Computed mutations of a nanobody against a Micromonospora phosphopantetheine attachment site

The target is a phosphopantetheine attachment site domain from Micromonospora.

Target sequence: MTAQLSDQILAVFRVVLKNPSMSAEDDFFESGGDSTAAVDAAAMINQQTGVAVPIAQMFIYPTAEELAEALSSLSA

Starting nanobody, numbered sequentially from its first residue: QVQLVESGGGLVQAGGSLRLSCAASGFTLSSYEAWWYRQAPGKEREWVAAITASGGSTWYADSVKGRFTISRDNAKNTVYLQMNSLKPEDTAVYYCNVVPASASGGGKSYWGQGTQVTVSA

Computed backbone of the complex, before any changes:
Amino acid sequence: MTAQLSDQILAVFRVVLKNPSMSAEDDFFESGGDSTAAVDAAAMINQQTGVAVPIAQMFIYPTAEELAEALSSLSA
Amino acid sequence: QVQLVESGGGLVQAGGSLRLSCAASGFTLSSYEAWWYRQAPGKEREWVAAITASGGSTWYADSVKGRFTISRDNAKNTVYLQMNSLKPEDTAVYYCNVVPASASGGGKSYWGQGTQVTVSA
């Protein structure tokens, strides 16, 4: 479940940043993302997966792995 | 009971303005991020604007930048979308969505029922 979500988030990050080589461990903001791109990514993740992504989570957990883990713990 | 209720939609001529409201009942908005989405017929739902729980930061889709303003009044438990210089392309059902701002909280997100905005030429 978390691994599937991590793959889905990574796919969104790659599209938003136009970086198809990005890995699940790469920091979104160090890879060229800004706050507007983060909002785009959060909205796209929600649209594709149904998982709501708070903008604050993007800043705290800026890699696909970290974000997937944080969001999976919200599934209670 | 927990609800988000949008209001302020309607028919307006191009170039006109509308102010949408999203009022929460049964819970307090002050710890929630707020988002406006819209969905036009035959299109996917798209985000329009977002605001932090404190109101300290706002974001806008490129299609509405400079025309729309998101704001909040936490004392009134309400989020707003001021829409200026409206175009026929802005015609859609507008939805309010609130998401807990907590990094690790298991909080619930809430959606309103939507309010129709129709912009005539």

Every structure and every binding outcome described here comes from a computer model; none has been measured.

The first mutant carries A103K, a single mutation in the nanobody's third binding loop, CDR3. It is predicted to impair binding, so the starting design stays the parent. In the parent, Ala103 makes only slight contact with the target's Gln57, Ile60 and Tyr61. With lysine there, the model finds no placement it trusts, so the new contacts can't be read. Lysine is long and positively charged where alanine is small and neutral, which probably suits this edge of the interface poorly.

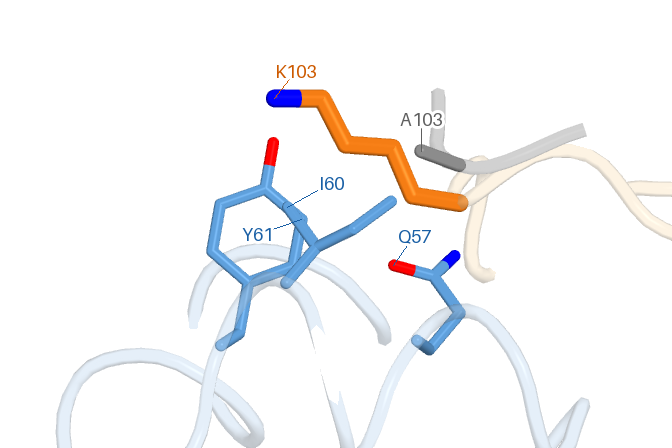
Close-up of A103K, with the mutant laid onto the parent's pose: the old side chain is gray, the new one orange, and the target's Gln57, Ile60 and Tyr61 blue. Each close-up shows one of several predicted models, with close polar atoms joined by dashes; the text follows the consensus of the predictions, so the two can differ.

The next mutant combines S31D in CDR1 with V99T and S109T in CDR3. By the model, it is less likely to bind than the parent, which is kept. Ser31 has no lasting contact with the target to lose, and Ser109 only brushes Ala52. Val99 does more, resting against the target's Ala52 and Pro54. Threonine is close to valine in size but more polar, which may weaken that greasy contact. The three mutations arrive together, though, and without a dependable pose the loss can't be assigned to any one of them.

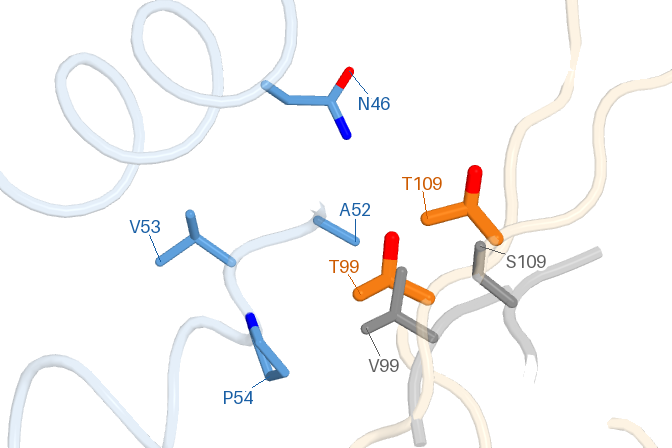
Close-up of V99T and S109T, with the target's Asn46, Ala52, Val53 and Pro54.

E33N changes one CDR1 residue. The mutation is predicted to destabilize the complex, and the parent stands. Glu33 lies against the target's Pro54 and Ile55, and its side chain hydrogen-bonds to the backbone of Ile55 and Ala56. Asparagine is still polar but has no negative charge, and the model no longer places the complex with confidence. The likely inference is that the acid itself matters here, not just polarity.

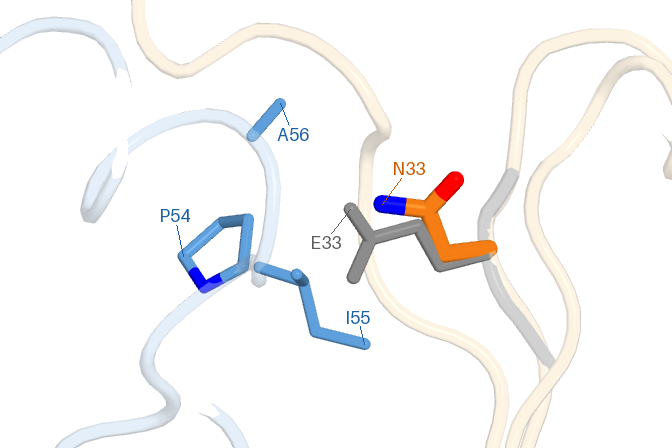
Close-up of E33N, with the mutant laid onto the parent's pose and the target's Pro54, Ile55 and Ala56 drawn.

Another mutant joins E33D in CDR1 to V99A and S102R in CDR3. Its predicted affinity is about the same as the parent's, so nothing is carried forward. Asp33 keeps the hydrogen bond to the backbone of the target's Ile55 and still leans on Ile55, but it loses Ala56 and Pro54. Ala99, smaller than valine, now only grazes Ala52, and residue 102 trades a faint touch on Gln57 for one on Pro54. Elsewhere, the binder's Tyr37 gains contact with Ala43 and its Trp47 with Asp40. These gains may offset the losses.

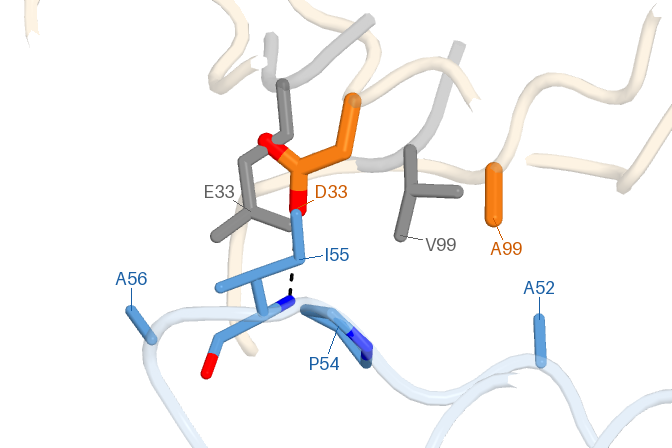
Close-up of E33D and V99A, with the target's Ala52, Pro54, Ile55 and Ala56.

The following mutant has three CDR3 mutations, A103Y, G106R and S109G. It is expected to reduce affinity, and the starting design remains the parent. All three original residues touch the target only lightly: Ala103 at Gln57, Ile60 and Tyr61, Gly106 at Leu74, and Ser109 at Ala52. No reliable pose emerges for the mutant. Tyrosine and arginine are both much bulkier than the residues they replace, so crowding is a plausible cause, but the set doesn't show which mutation does the harm.

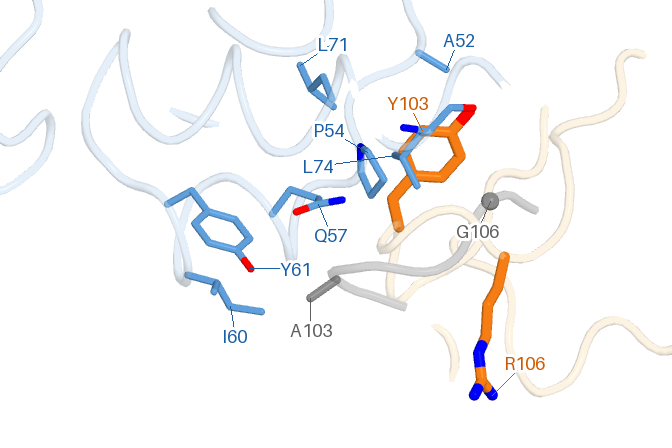
Close-up of A103Y and G106R, with the mutant laid onto the parent's pose and the target's Ala52, Pro54, Gln57, Ile60, Tyr61, Leu71 and Leu74 drawn.

E33D returns in the next mutant, this time paired with V99I. The pair is predicted to improve binding and becomes the new parent. Asp33 again hydrogen-bonds to the backbone of the target's Ile55 and rests against that residue. Ile99 sits on Ala52 but gives up the valine's contact with Pro54, and the binder's Tyr37 loses its hydrogen bond to Asn46. The listed contacts therefore shrink, and they don't explain the gain. Nor can it be credited to either mutation alone.

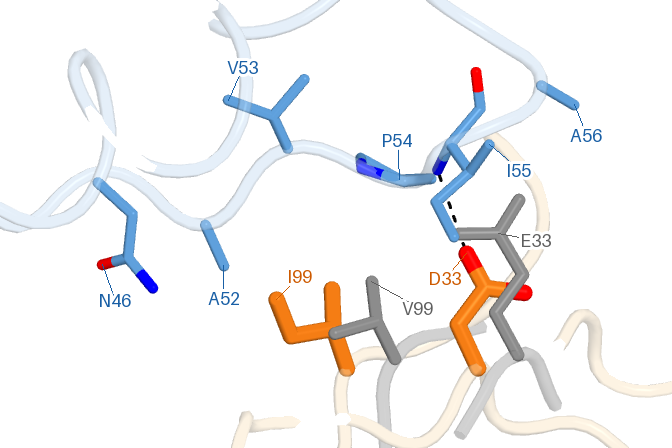
Close-up of E33D and V99I, with the target's Asn46, Ala52, Val53, Pro54, Ile55 and Ala56.

From this parent, a mutant takes I51R in CDR2 together with I99V and A101P in CDR3. By the model it is far less likely to bind, and the parent is unchanged. Ile51 lightly touches the target's Ile55, Ile99 rests on Ala52, and Ala101 skims Pro54. None of the replacements can be followed in a trustworthy pose. I51R is one suspect, since it puts a charged side chain beside a greasy isoleucine, but the three mutations aren't separated.

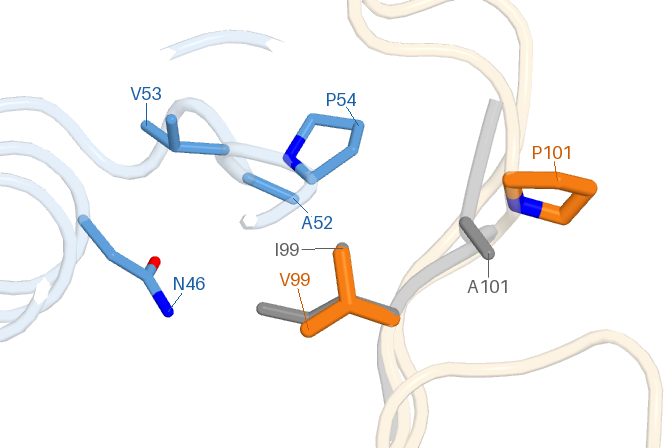
Close-up of I99V and A101P, with the mutant laid onto the parent's pose and the target's Asn46, Ala52, Val53 and Pro54 drawn.

W35F in CDR1 is next, combined with A103K in CDR3. The mutant is predicted to destabilize the complex strongly, leaving the parent in place. Trp35 is a broad contact, lying against the target's Val39, Ala42, Ala43 and Ile55, while Ala103 only grazes Gln57 and Leu74. Phenylalanine stays aromatic but is smaller. Lysine at 103 already counted against binding when tried alone on the starting design, so it may carry much of the blame, though this pair doesn't prove it.

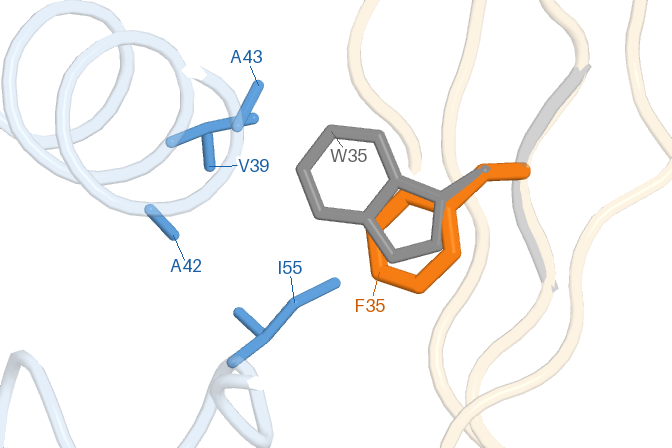
Close-up of W35F, with the mutant laid onto the parent's pose and the target's Val39, Ala42, Ala43 and Ile55 drawn.

Another double mutant has W59L in CDR2 and I99L in CDR3. It is expected to reduce affinity greatly, and the parent holds. Trp59 hydrogen-bonds to the target's Ser35 and covers Val39 and Ile55; Ile99 rests on Ala52. Leucine has no side-chain group able to replace the tryptophan's hydrogen bond, which probably contributes to the loss. The share owed to I99L is unknown.

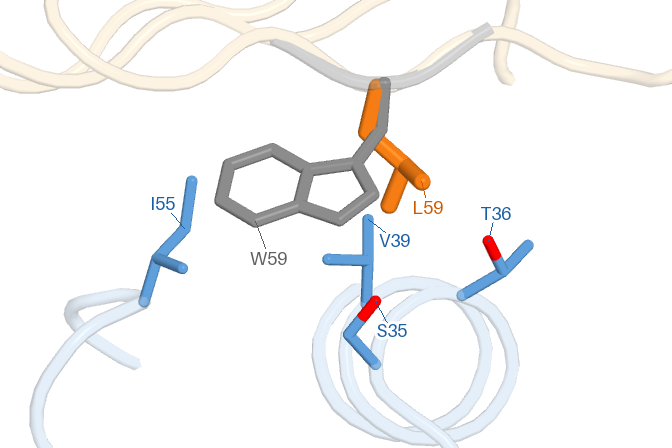
Close-up of W59L, with the mutant laid onto the parent's pose and the target's Ser35, Thr36, Val39 and Ile55 drawn.

D33Q in CDR1 and I99A in CDR3 make up the next mutant. It is predicted to impair binding severely, so neither mutation is kept. Asp33 is the residue bonded to the backbone of the target's Ile55, and Ile99 the one resting on Ala52. Glutamine is polar but uncharged, like the asparagine tried earlier at this position, so the missing negative charge is again a likely factor. Alanine's smaller surface at 99 could add to the damage.

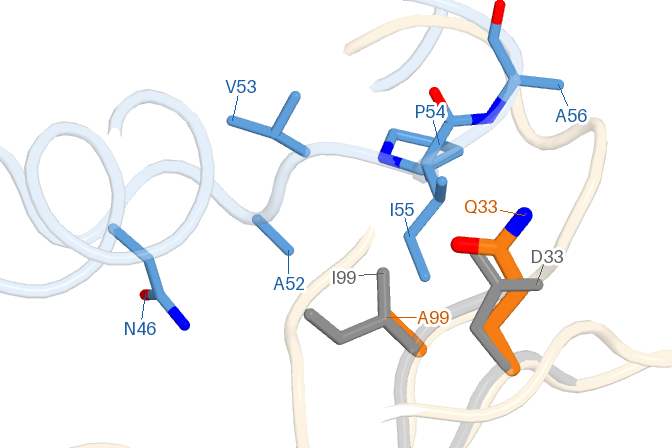
Close-up of D33Q and I99A, with the mutant laid onto the parent's pose and the target's Asn46, Ala52, Val53, Pro54, Ile55 and Ala56 drawn.

Three mutations follow together: W35Y in CDR1, and A103N and S109Y in CDR3. Binding is much less likely, by the model, and the parent stays. Trp35 again gives up its place against the target's Val39, Ala42, Ala43 and Ile55, while residues 103 and 109 had only light contacts. Tyrosine keeps an aromatic ring but brings a polar hydroxyl to a mostly greasy patch, a possible cause. The other two mutations could matter just as much.

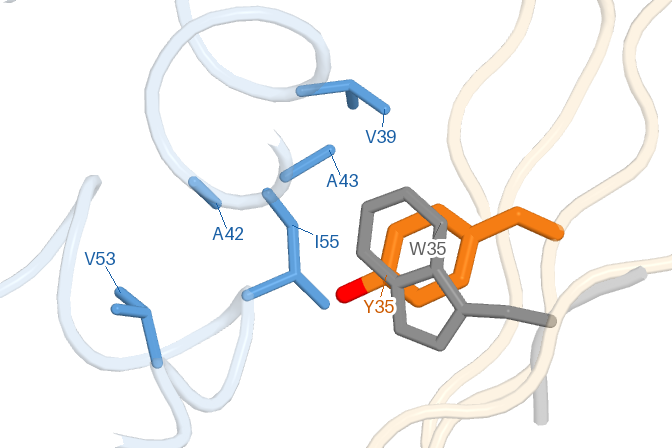
Close-up of W35Y, with the target's Val39, Ala42, Ala43, Val53 and Ile55.

D33V is a single mutation in CDR1. The complex is predicted to be strongly destabilized, and the parent keeps Asp33. Here the result belongs to one position. Valine can't make the aspartate's side-chain hydrogen bond to the backbone of the target's Ile55, and it carries no charge. Although Ile55 is greasy, a greasy partner alone evidently doesn't satisfy the model at this spot.

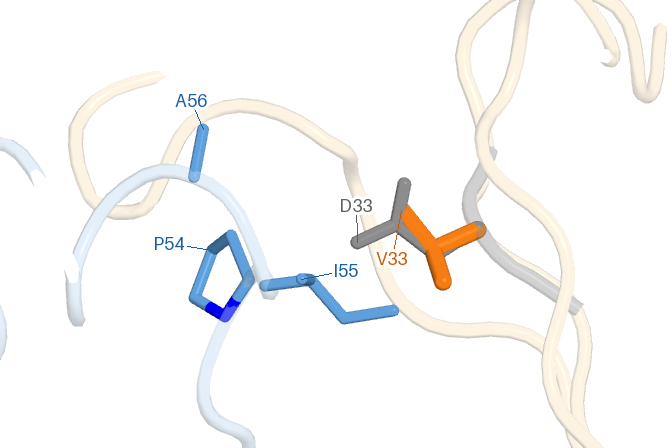
Close-up of D33V, with the mutant laid onto the parent's pose and the target's Pro54, Ile55 and Ala56 drawn.

W35V, also alone, replaces the CDR1 tryptophan. This mutant is expected to reduce affinity by a wide margin, and the parent is retained. The tryptophan spans the target's Val39, Ala42, Ala43 and Ile55. Valine is greasy too, but it is much smaller and has no aromatic ring, so it probably can't cover the same patch.

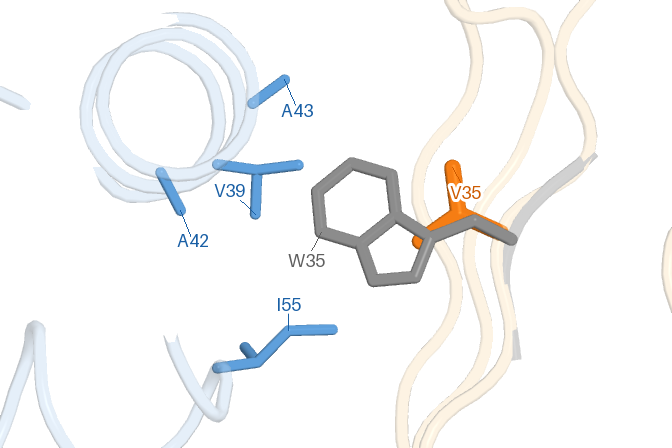
Close-up of W35V, with the mutant laid onto the parent's pose and the target's Val39, Ala42, Ala43 and Ile55 drawn.

The next mutant spreads A34V, G55P and G106P across CDR1, CDR2 and CDR3. It is predicted to impair binding badly, and the parent remains. Ala34 and the binder's Gly55 have no steady contact with the target, and Gly106 only skims Leu74, so lost contacts explain little. Proline restricts the backbone far more than glycine does, and two such changes may disturb the loops, but the mutations aren't tested apart.

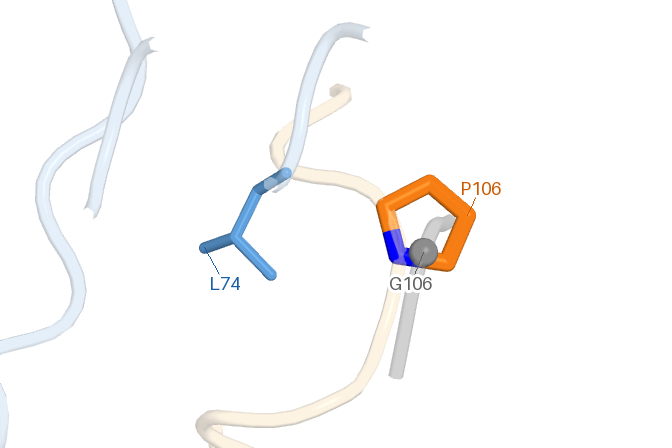
Close-up of G106P, with the target's Leu74.

D33L tests CDR1 position 33 by itself once more. The model makes this mutant far less likely to bind, and Asp33 stays in the parent. Leucine is larger than valine but equally unable to hydrogen-bond to the backbone of the target's Ile55. Extra greasy bulk, it seems, doesn't make up for the lost acid.

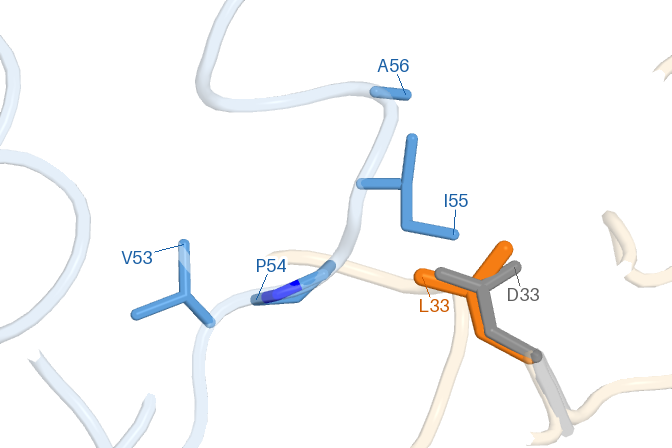
Close-up of D33L, with the mutant laid onto the parent's pose and the target's Val53, Pro54, Ile55 and Ala56 drawn.

W35F comes back in a mutant that also carries I99V and G106S. The trio is predicted to stabilize the complex and becomes the new parent, with position 99 back to its original valine. Phe35 keeps the target's Ala43 and Ile55 but gives up Val39 and Ala42. Val99 now touches Ala52, Val53 and Pro54, while Ser106 has no lasting contact. Around them, the binder's Tyr37 rests on Ala43 and hydrogen-bonds to its backbone, and Arg45 lies against Gln47, though Trp47 loses its hydrogen bond to Asp40. The smaller aromatic ring may let the surroundings settle closer, but the gain belongs to the trio.

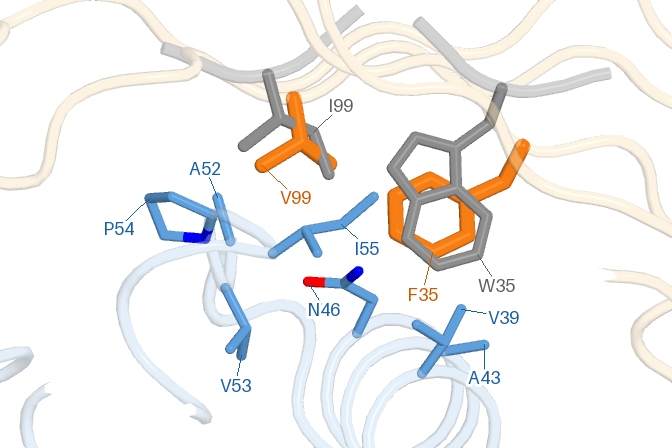
Close-up of W35F and I99V, with the target's Val39, Ala43, Asn46, Ala52, Val53, Pro54 and Ile55.

P100F is a lone mutation in CDR3. It is expected to enhance affinity by a large margin, and it is carried forward. Phe100 itself does little at the interface: proline grazed the target's Ala52 and Pro54, and phenylalanine only grazes Pro54. The change shows further along the loop, where the backbones of Ser102 and Gly105 gain hydrogen bonds to Gln57 and that of Ala103 gains one to Tyr61. Val99 loses Val53. Perhaps, without proline's stiffness, the loop can lie better along the target.

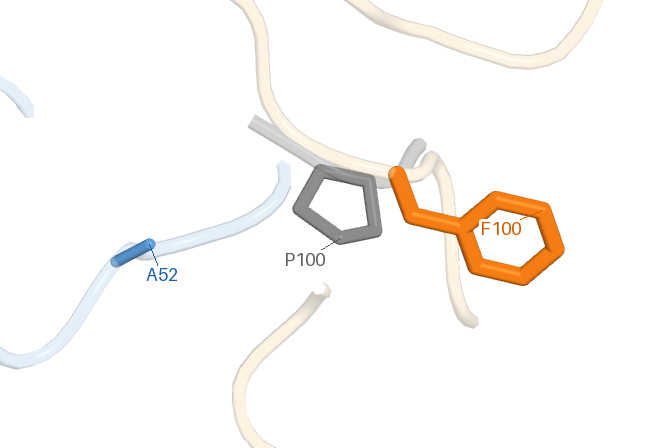
Close-up of P100F, with the target's Ala52.

The next mutant places A103V and G105L in that same loop. It is predicted to destabilize the complex, so the parent is kept. Val103 and the binder's Ser106 now rest on the target's Leu74, which Leu105 only brushes. In exchange, the backbone hydrogen bonds from 103 to Tyr61 and from 105 to Gln57 and Ala70 disappear, as do Ser106's bonds to the backbones of Ala52 and Leu71. The added greasy contact probably doesn't repay those losses.

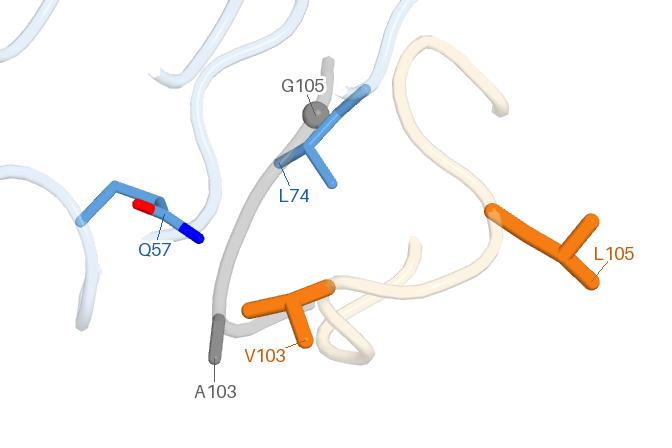
Close-up of G105L and A103V, with the parent laid onto the mutant's pose and the target's Gln57 and Leu74 drawn.

A101G and A103L, both in CDR3, form another pair. Binding is far less likely, by the model, and the parent stands. The whole pose shifts. Gly101 has no steady contact, and Leu103 merely touches the target's Ser75 in place of the backbone hydrogen bond to Tyr61. The binder's Asn97 loses its bond to Asn46, and Ser102 and Gly105 lose theirs to Gln57. Leucine's bulk at 103 may help push the loop away, but glycine's added flexibility could also contribute.

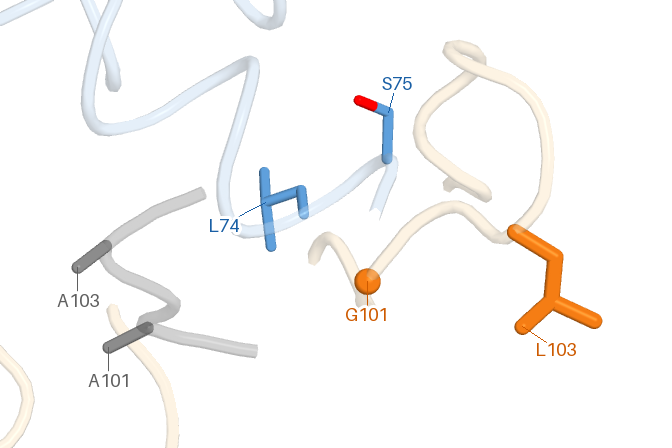
Close-up of A103L and A101G, with the parent laid onto the mutant's pose and the target's Leu74 and Ser75 drawn.

The best design overall is therefore the P100F mutant, which differs from the start by E33D, W35F, P100F and G106S and is predicted to bind far better.

Final nanobody sequence: QVQLVESGGGLVQAGGSLRLSCAASGFTLSSYDAFWYRQAPGKEREWVAAITASGGSTWYADSVKGRFTISRDNAKNTVYLQMNSLKPEDTAVYYCNVVFASASGSGKSYWGQGTQVTVSA

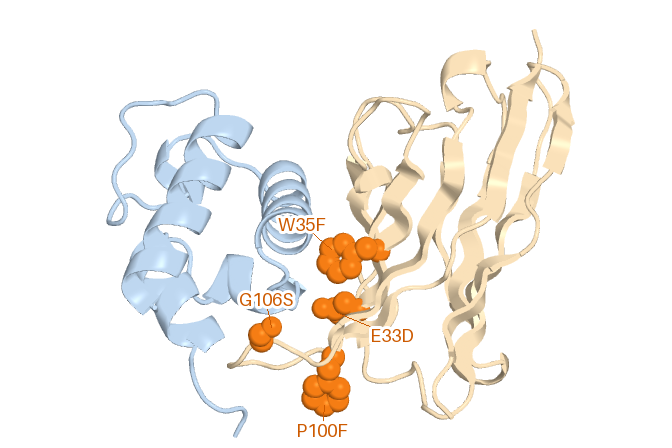
The whole final complex, with the target in pale blue, the binder in pale orange, and the side chains that differ from the start as orange spheres.

What the predictions favor against this target begins with an acid at position 33, facing the backbone of the target's Ile55. Aspartate appears in both improved and neutral combinations, whereas asparagine, valine and leucine each lose when tested alone, and glutamine loses in a pair. Uncharged replacements are best avoided there.

Position 35 wants a greasy aromatic side chain against Ala43 and Ile55. Tryptophan serves, and phenylalanine succeeds in one combination but fails beside A103K. Valine fails alone; tyrosine fails only in company, so the case against it is weaker. Trp59, bonded to Ser35 and lying against Thr36, Val39 and Ile55, looks worth keeping, though its one replacement came with a second mutation. Tyr37, Arg45, Trp47 and Asn97 also contact the target in the final design, but none was varied, so their importance is only inferred.

At position 99, a modest greasy residue suits Ala52 and Pro54. Valine and isoleucine both appear in favored designs, and the results with alanine, threonine and leucine are tangled with other mutations.

The rest of CDR3 seems to work mainly through its backbone, reaching Gln57, Tyr61, Ala70 and Leu71. Phenylalanine at 100 has the clearest support, as a large gain from a single change. Small residues look safest at 103 and 105: every replacement of Ala103 loses, though only lysine was tested alone, and Gly105 was changed just once, in a pair. Serine at 106 ends up hydrogen-bonded to the backbone of Ala52, while arginine and proline there appear only in losing sets. The predictions favor keeping this loop's backbone bonds over adding bulk to reach Leu74.